How can a small protein grip a mostly helical surface where oily and charged side chains lie side by side? This site, on a polymerase nucleotidyl transferase domain-containing protein from Chloroflexota, mixes tyrosine, methionine and leucine with lysine, arginine and acidic residues. A binder has to cover the nonpolar parts while leaving the polar groups either a partner or access to water.

The target sequence is: MTQAKDVIGGKTLDDHLQRLHHDIGDNNCYIPIIVERLKTINPYKIILFGSYAYGKPQADSDIDLIVVLNQRGVARTYQEKYQKRMIVHKQLLAIEREVSLDTLVYTQDEWTQFLSQNSSFSKLINRKGVVLYEASHSRMAQ

The starting design, an 84-residue minibinder, is: MSFEERRKELLEELKAFKKELEKILEKMPESPEKKQVEDMYGVVKQIISELKTIESELIKPRKEFLKEMEKDLKKLVKKAKENQ

Modelled complex:
Amino acid sequence: MTQAKDVIGGKTLDDHLQRLHHDIGDNNCYIPIIVERLKTINPYKIILFGSYAYGKPQADSDIDLIVVLNQRGVARTYQEKYQKRMIVHKQLLAIEREVSLDTLVYTQDEWTQFLSQNSSFSKLINRKGVVLYEASHSRMAQ
Amino acid sequence: MSFEERRKELLEELKAFKKELEKILEKMPESPEKKQVEDMYGVVKQIISELKTIESELIKPRKEFLKEMEKDLKKLVKKAKENQ
Repeated sequence: MTQAKDVIGGKTLDDHLQRLHHDIGDNNCYIPIIVERLKTINPYKIILFGSYAYGKPQADSDIDLIVVLNQRGVARTYQEKYQKRMIVHKQLLAIEREVSLDTLVYTQDEWTQFLSQNSSFSKLINRKGVVLYEASHSRMAQ
Repeated sequence: MSFEERRKELLEELKAFKKELEKILEKMPESPEKKQVEDMYGVVKQIISELKTIESELIKPRKEFLKEMEKDLKKLVKKAKENQ
């Protein structure tokens, strides 16, 4: 029972979990899957916010994410802003068919600027956001 | 609404926005704002092309980006007129 269902690449297990979550309206099980897929692009940080982090999510609620890419610079053109977002969304394509996602994508420099603004939103993220992933600092120290 | 209906709806919105951008660009003064609208135009053409291919499945994030560009366009046009 558990052996065949423990295969990570098995579509039968994923299909079952997806159906179960749609039936009960609780999409929390997608969060670990989201994190694993996003790790393939080596992000700097992934933060959960909104109703799944500190609210009462409904069946049709978005999973709200901040993804900080492990790259420098500020996206200044619409081409750069578009490409930055598509890097993230392409990793989440299969999941987005099953659950609604709302992602905010920052470079490291954009993230630093966002935090320095001390807006009500940045303060909310600092206070109640759930860090799902953070890159290892030991690798960056080299 | 089915996936194909969503794709067709987004394509229609993008084509309409593309025509709007073309009309605005003909009348905008040379300005930093005009260069940003030209950049939008390039992205809109790219998204239209992508929706016609195998990579057409990212409907929601593309629609969200279109809406952001629509909001920014109003601000850019207003700012360009203030500088005339």

All structures and binding effects here are computed rather than measured, however believable they seem.

At the start, the binder's second and third helices lie against target Tyr78 and Tyr82, and the loop between them reaches target His89, Lys90, Leu93 and Arg97. Every mutation is in the binder, and each round is built on, and compared with, the best design so far.

Q: Binder Lys60, in the third helix, hydrogen-bonds to the backbone of target Leu101. What does Lys60Asn do?

A: It is predicted to weaken binding and is dropped. Asn60 has no lasting contact with the target, perhaps because the shorter, uncharged side chain cannot reach that backbone.

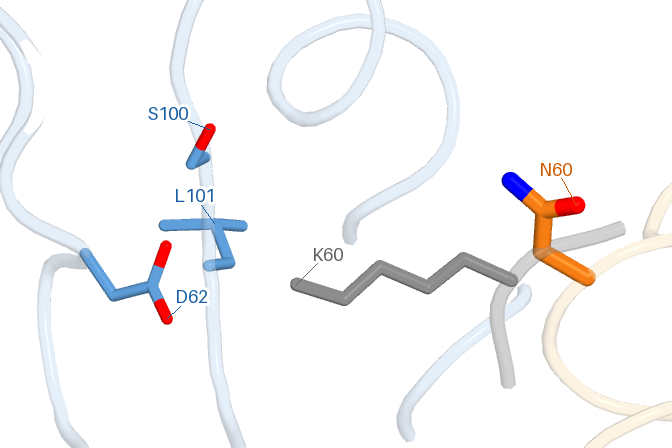
Lys60Asn, with the old side chain in gray, the new one in orange, and target Asp62, Ser100 and Leu101 in blue. These views use one predicted model apiece and draw its polar contacts as dashes; only those that persist from model to model count as bonds in the text.

Q: Neither Ser56 in the binder's loop nor Lys75 in its third helix steadily touches the target. What happens with Ser56Pro and Lys75Ile together?

A: Predicted affinity is higher, and both mutations are carried forward. The new residues make no steady target contact either, so contacts do not explain the gain. Proline may stiffen the loop, but neither mutation can be credited separately.

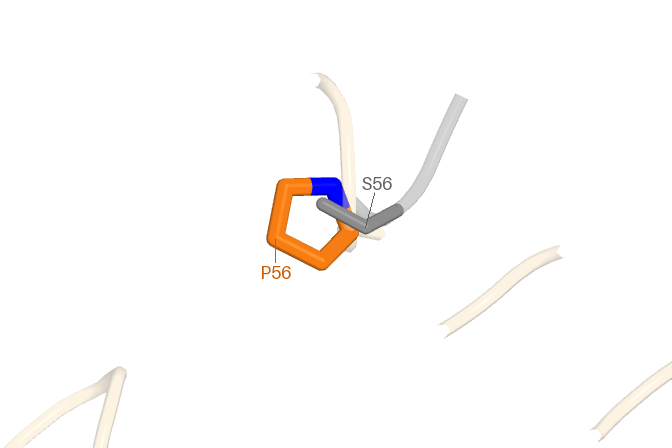
Ser56Pro, with no target residue near enough to draw.

Q: Binder Ile47, in the second helix, rests against target Tyr82. How does Ile47Asn fare?

A: This variant is a poorer predicted binder, so Ile47 stays. Asn47 still meets the tyrosine, and binder Asp39 gains a hydrogen bond to the backbone of target Gln79. A polar amide probably makes a less suitable cover for the ring than a hydrocarbon does.

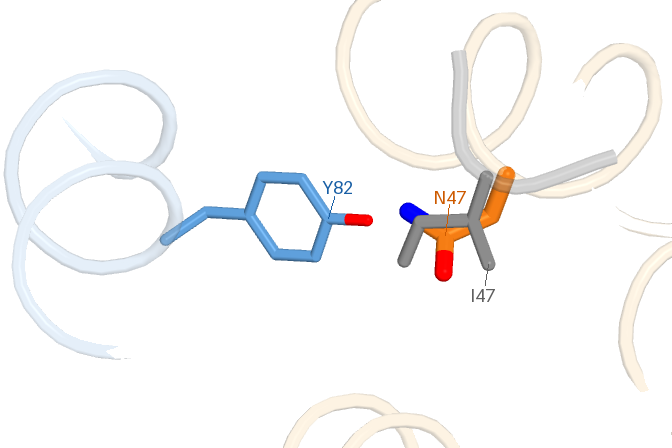
Ile47Asn beside target Tyr82.

Q: In the second helix, binder Asp39 touches target Thr77 and Tyr78 and hydrogen-bonds to the latter's backbone. What follows from Asp39Gln?

A: Predicted affinity is about the same, and Asp39 is retained. Glutamine makes the same contacts, which suggests that a neutral hydrogen-bond acceptor serves here as well as a charged one.

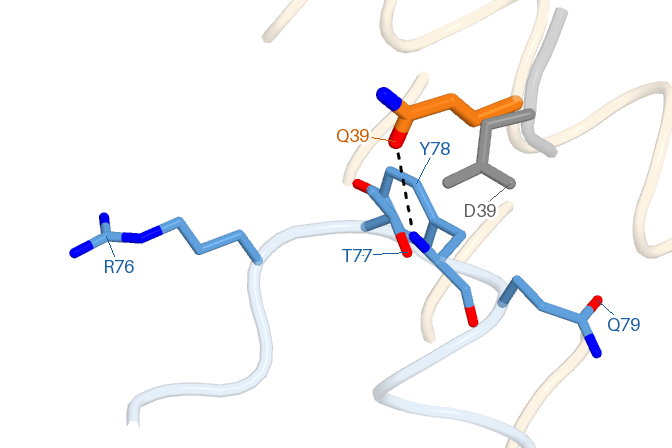
Asp39Gln with target Arg76, Thr77, Tyr78 and Gln79.

Q: Binder Ile47 contacts target Tyr82. In the best design so far, binder Lys60 forms a salt bridge with target Asp62 and hydrogen-bonds to target Ser100 and the Leu101 backbone. What comes of Ile47Leu with Lys60Met?

A: The pair is predicted to destabilize the complex greatly and is discarded. Leu47 still lies against the tyrosine, but Met60 loses the lysine's contacts. Binder Glu64 also moves out of range of the like-charged target Asp102. Methionine's lack of a polar tip is a plausible cause, though this round cannot separate the mutations.

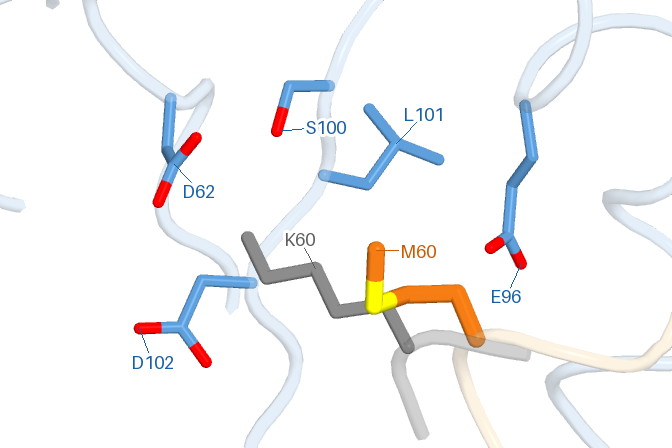
Lys60Met with target Asp62, Glu96, Ser100, Leu101 and Asp102.

Q: Binder Met69, in the third helix, leans on target Tyr78. What is the effect of Met69Phe?

A: The result is inferior by the score, and Met69 stays. Phe69 touches the same tyrosine, but binder Phe65 no longer does, while binder Asp39 gains a hydrogen bond to the target Gln79 backbone. The rigid ring may crowd its neighbor where a flexible methionine fits.

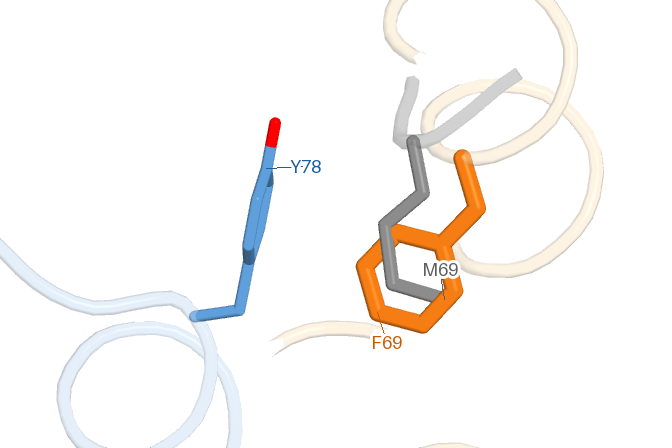
Met69Phe beside target Tyr78.

Q: Binder Lys71, in the third helix, has no regular partner on the target. Does reversing its charge with Lys71Glu matter?

A: Predicted binding is essentially unchanged, and the mutation is not kept. Glu71 also stays clear of the target. A salt bridge appears between binder Glu55 and target Lys90, without evident benefit.

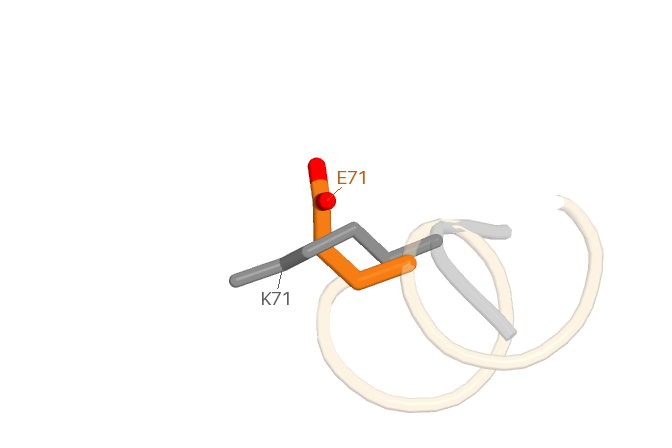
Lys71Glu, with no target residue close enough to show.

Q: Leu58 in the binder's loop nestles against target His89, Lys90 and Leu93, and binder Pro61, early in the third helix, touches target His89. How do Leu58Phe and Pro61Ala perform together?

A: Predicted affinity is much lower, so neither is kept. Phe58 retains the leucine's partners and adds target Met86, and Ala61 still meets the histidine, so the contacts do not account for the loss. The ring may fit badly, or proline's rigidity may be missed.

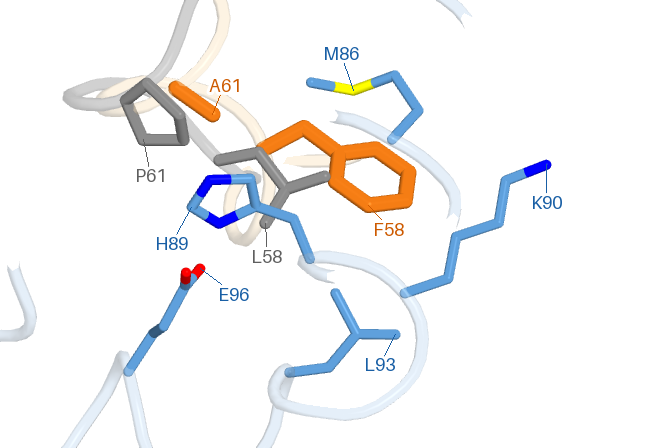
Leu58Phe and Pro61Ala with target Met86, His89, Lys90, Leu93 and Glu96.

Q: Binder Lys60 engages target Asp62, Ser100 and the Leu101 backbone. What does Lys60His change?

A: The two designs are about level by the score, and Lys60 remains. His60 only grazes target Leu101, so the lysine's bonds vanish at no clear cost, which the contacts leave unexplained. A polar ring that can take up a proton may be acceptable near the target's acidic groups.

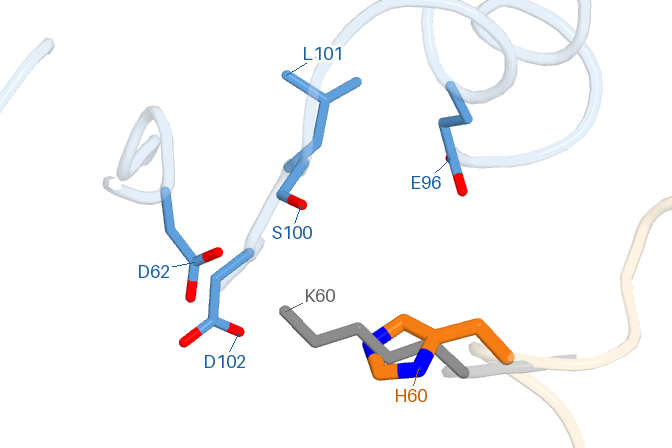
Lys60His with target Asp62, Glu96, Ser100, Leu101 and Asp102.

Q: Starting from the same lysine and its bonds to target Asp62, Ser100 and Leu101, what does Lys60Arg change?

A: It is predicted neither to strengthen nor to weaken binding appreciably, so Lys60 remains. Arg60 keeps the salt bridge to target Asp62 and the hydrogen bond to target Ser100, but not the backbone bond. One long, positive side chain apparently stands in for another.

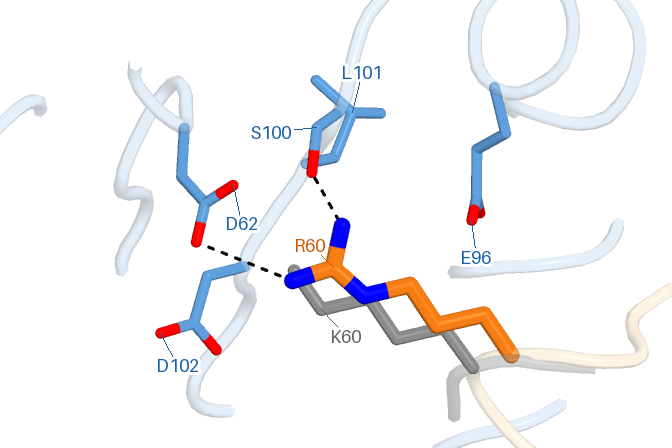
Lys60Arg with target Asp62, Glu96, Ser100, Leu101 and Asp102.

Q: In the third helix, binder Arg62 lies against target Tyr82 and hydrogen-bonds to it, while binder Glu64 sits near the like-charged target Asp102. What results from Arg62Gly with Glu64Gly?

A: This is a far poorer predicted binder, and it is set aside. Gly62 loses the tyrosine, Gly64 merely brushes target Arg85, and binder Leu58 comes away from target Leu93. Any relief of repulsion is probably outweighed by lost contacts or by glycine's tendency to loosen helices, though each mutation's share is unknown.

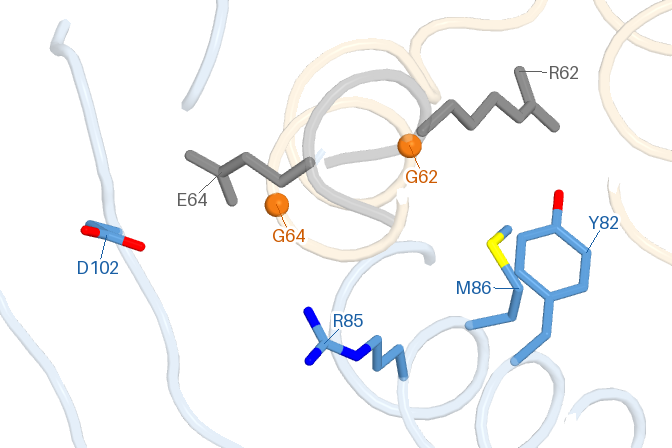
Arg62Gly and Glu64Gly with target Tyr82, Arg85, Met86 and Asp102.

Q: Binder Leu76, in the third helix, makes only glancing contact with target Tyr78. How does Leu76His fare?

A: It is predicted to stabilize the complex and joins the best design so far. His76 hydrogen-bonds to target Tyr78, binder Gln36 settles against that tyrosine, and binder Glu55 forms a salt bridge with target Lys90. The gain plausibly comes from giving the tyrosine a polar partner, which leucine cannot be.

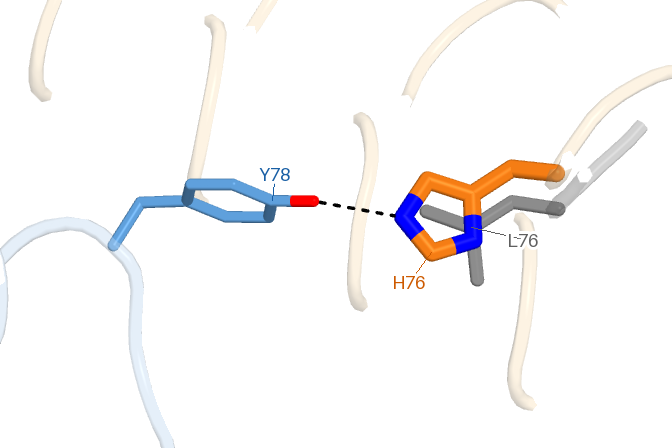
Leu76His beside target Tyr78.

Q: Binder Met40, in the second helix, presses against target Tyr78. What happens with Met40Ala?

A: The mutation is predicted to weaken binding sharply and is dropped. Ala40 still touches the tyrosine, but the binder shifts on the target. Binder Gln36 and His76 lose their hold on target Tyr78, and binder Lys60 loses its bond to the target Leu101 backbone. Methionine's bulk seems to help seat the whole interface.

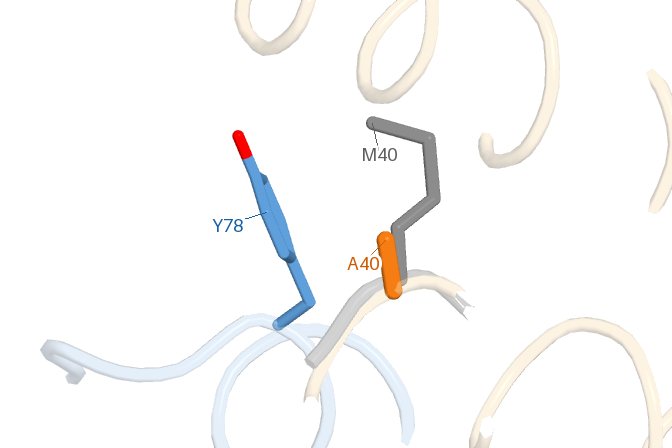
Met40Ala beside target Tyr78.

Q: Binder Arg62 both rests on target Tyr82 and hydrogen-bonds to it. What is the effect of Arg62Lys?

A: Predicted affinity is lower, and Arg62 stays. Lys62 keeps the hydrogen bond but no longer lies against the tyrosine. Elsewhere, binder Asp39 bonds to the target Gln79 backbone, binder Glu57 leans on target Arg97, and binder Glu55 loses its salt bridge to target Lys90. Arginine's broad, flat end probably supplies packing that charge alone cannot.

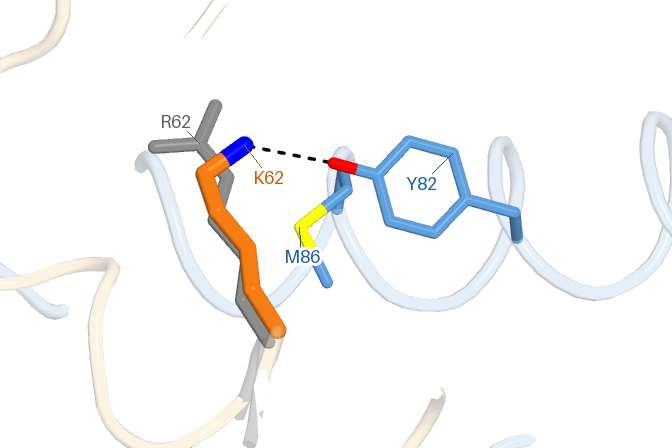
Arg62Lys with target Tyr82 and Met86.

Q: Binder Lys60 now hydrogen-bonds to target Ser100 and the Leu101 backbone. What does Lys60Met do by itself?

A: It is far inferior by the score and is not kept. Met60 has no stable target contact, and binder Glu55 loses its salt bridge, although binder Asp39 gains the bond to the target Gln79 backbone. This mutation could therefore explain the earlier loss alongside Ile47Leu. Since arginine and histidine are tolerated while asparagine and methionine are not, this acidic neighborhood may prefer side chains capable of carrying positive charge.

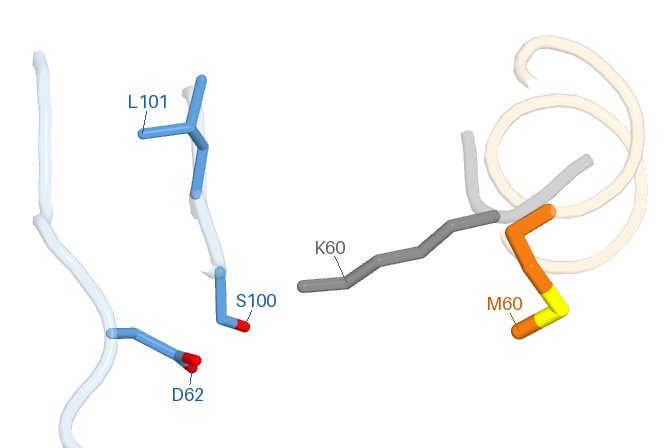
Lys60Met with target Asp62, Ser100 and Leu101.

Q: Binder Lys8, in the first helix, makes no sustained contact with the target. What follows from Lys8Gln?

A: Predicted affinity hardly moves, and Lys8 is retained. Gln8 finds no target partner either, presumably because this helix lies outside the interface.

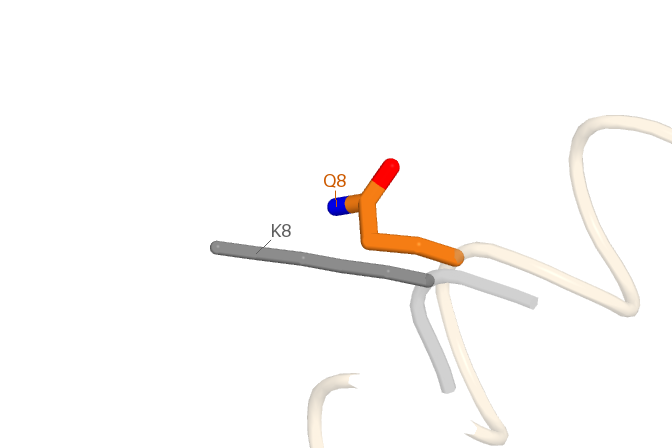
Lys8Gln, with no target residue near enough to appear.

The best design overall carries Ser56Pro, Lys75Ile and Leu76His. It is a better predicted binder than the starting design, and its interface is modelled with confidence.

Its sequence is: MSFEERRKELLEELKAFKKELEKILEKMPESPEKKQVEDMYGVVKQIISELKTIEPELIKPRKEFLKEMEKDLKIHVKKAKENQ

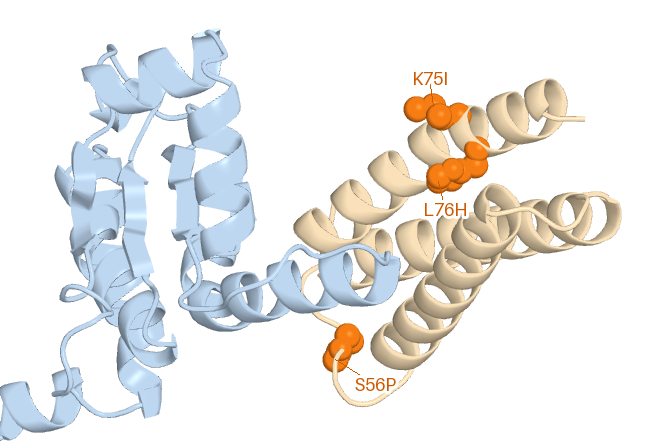
The final complex, with the target in pale blue, the binder in pale orange, and the side chains changed by Ser56Pro, Lys75Ile and Leu76His as orange spheres.

The predictions favor a binder that surrounds target Tyr78 and Tyr82 with both nonpolar packing and hydrogen bonds. Around target Tyr78, that means a long, flexible side chain such as methionine at binder positions 40 and 69, a hydrogen-bonding histidine at 76, and an acceptor for the target backbone at 39. Around target Tyr82, it means a hydrophobic residue at binder position 47 and arginine at 62. Binder Val43 and Phe65 span both tyrosines, and binder Glu55, Glu57 and Glu68 pair with target Lys90, Arg97 and Arg85, although no round tests these positions.

Near the binder's loop, the predictions favor lysine, arginine or histidine at 60, keeping Leu58 with Pro61, and Pro56 in combination with the more distant Ile75. They argue against methionine or asparagine at 60, alanine at 40, asparagine at 47, lysine at 62, phenylalanine at 69, and paired glycines at 62 and 64.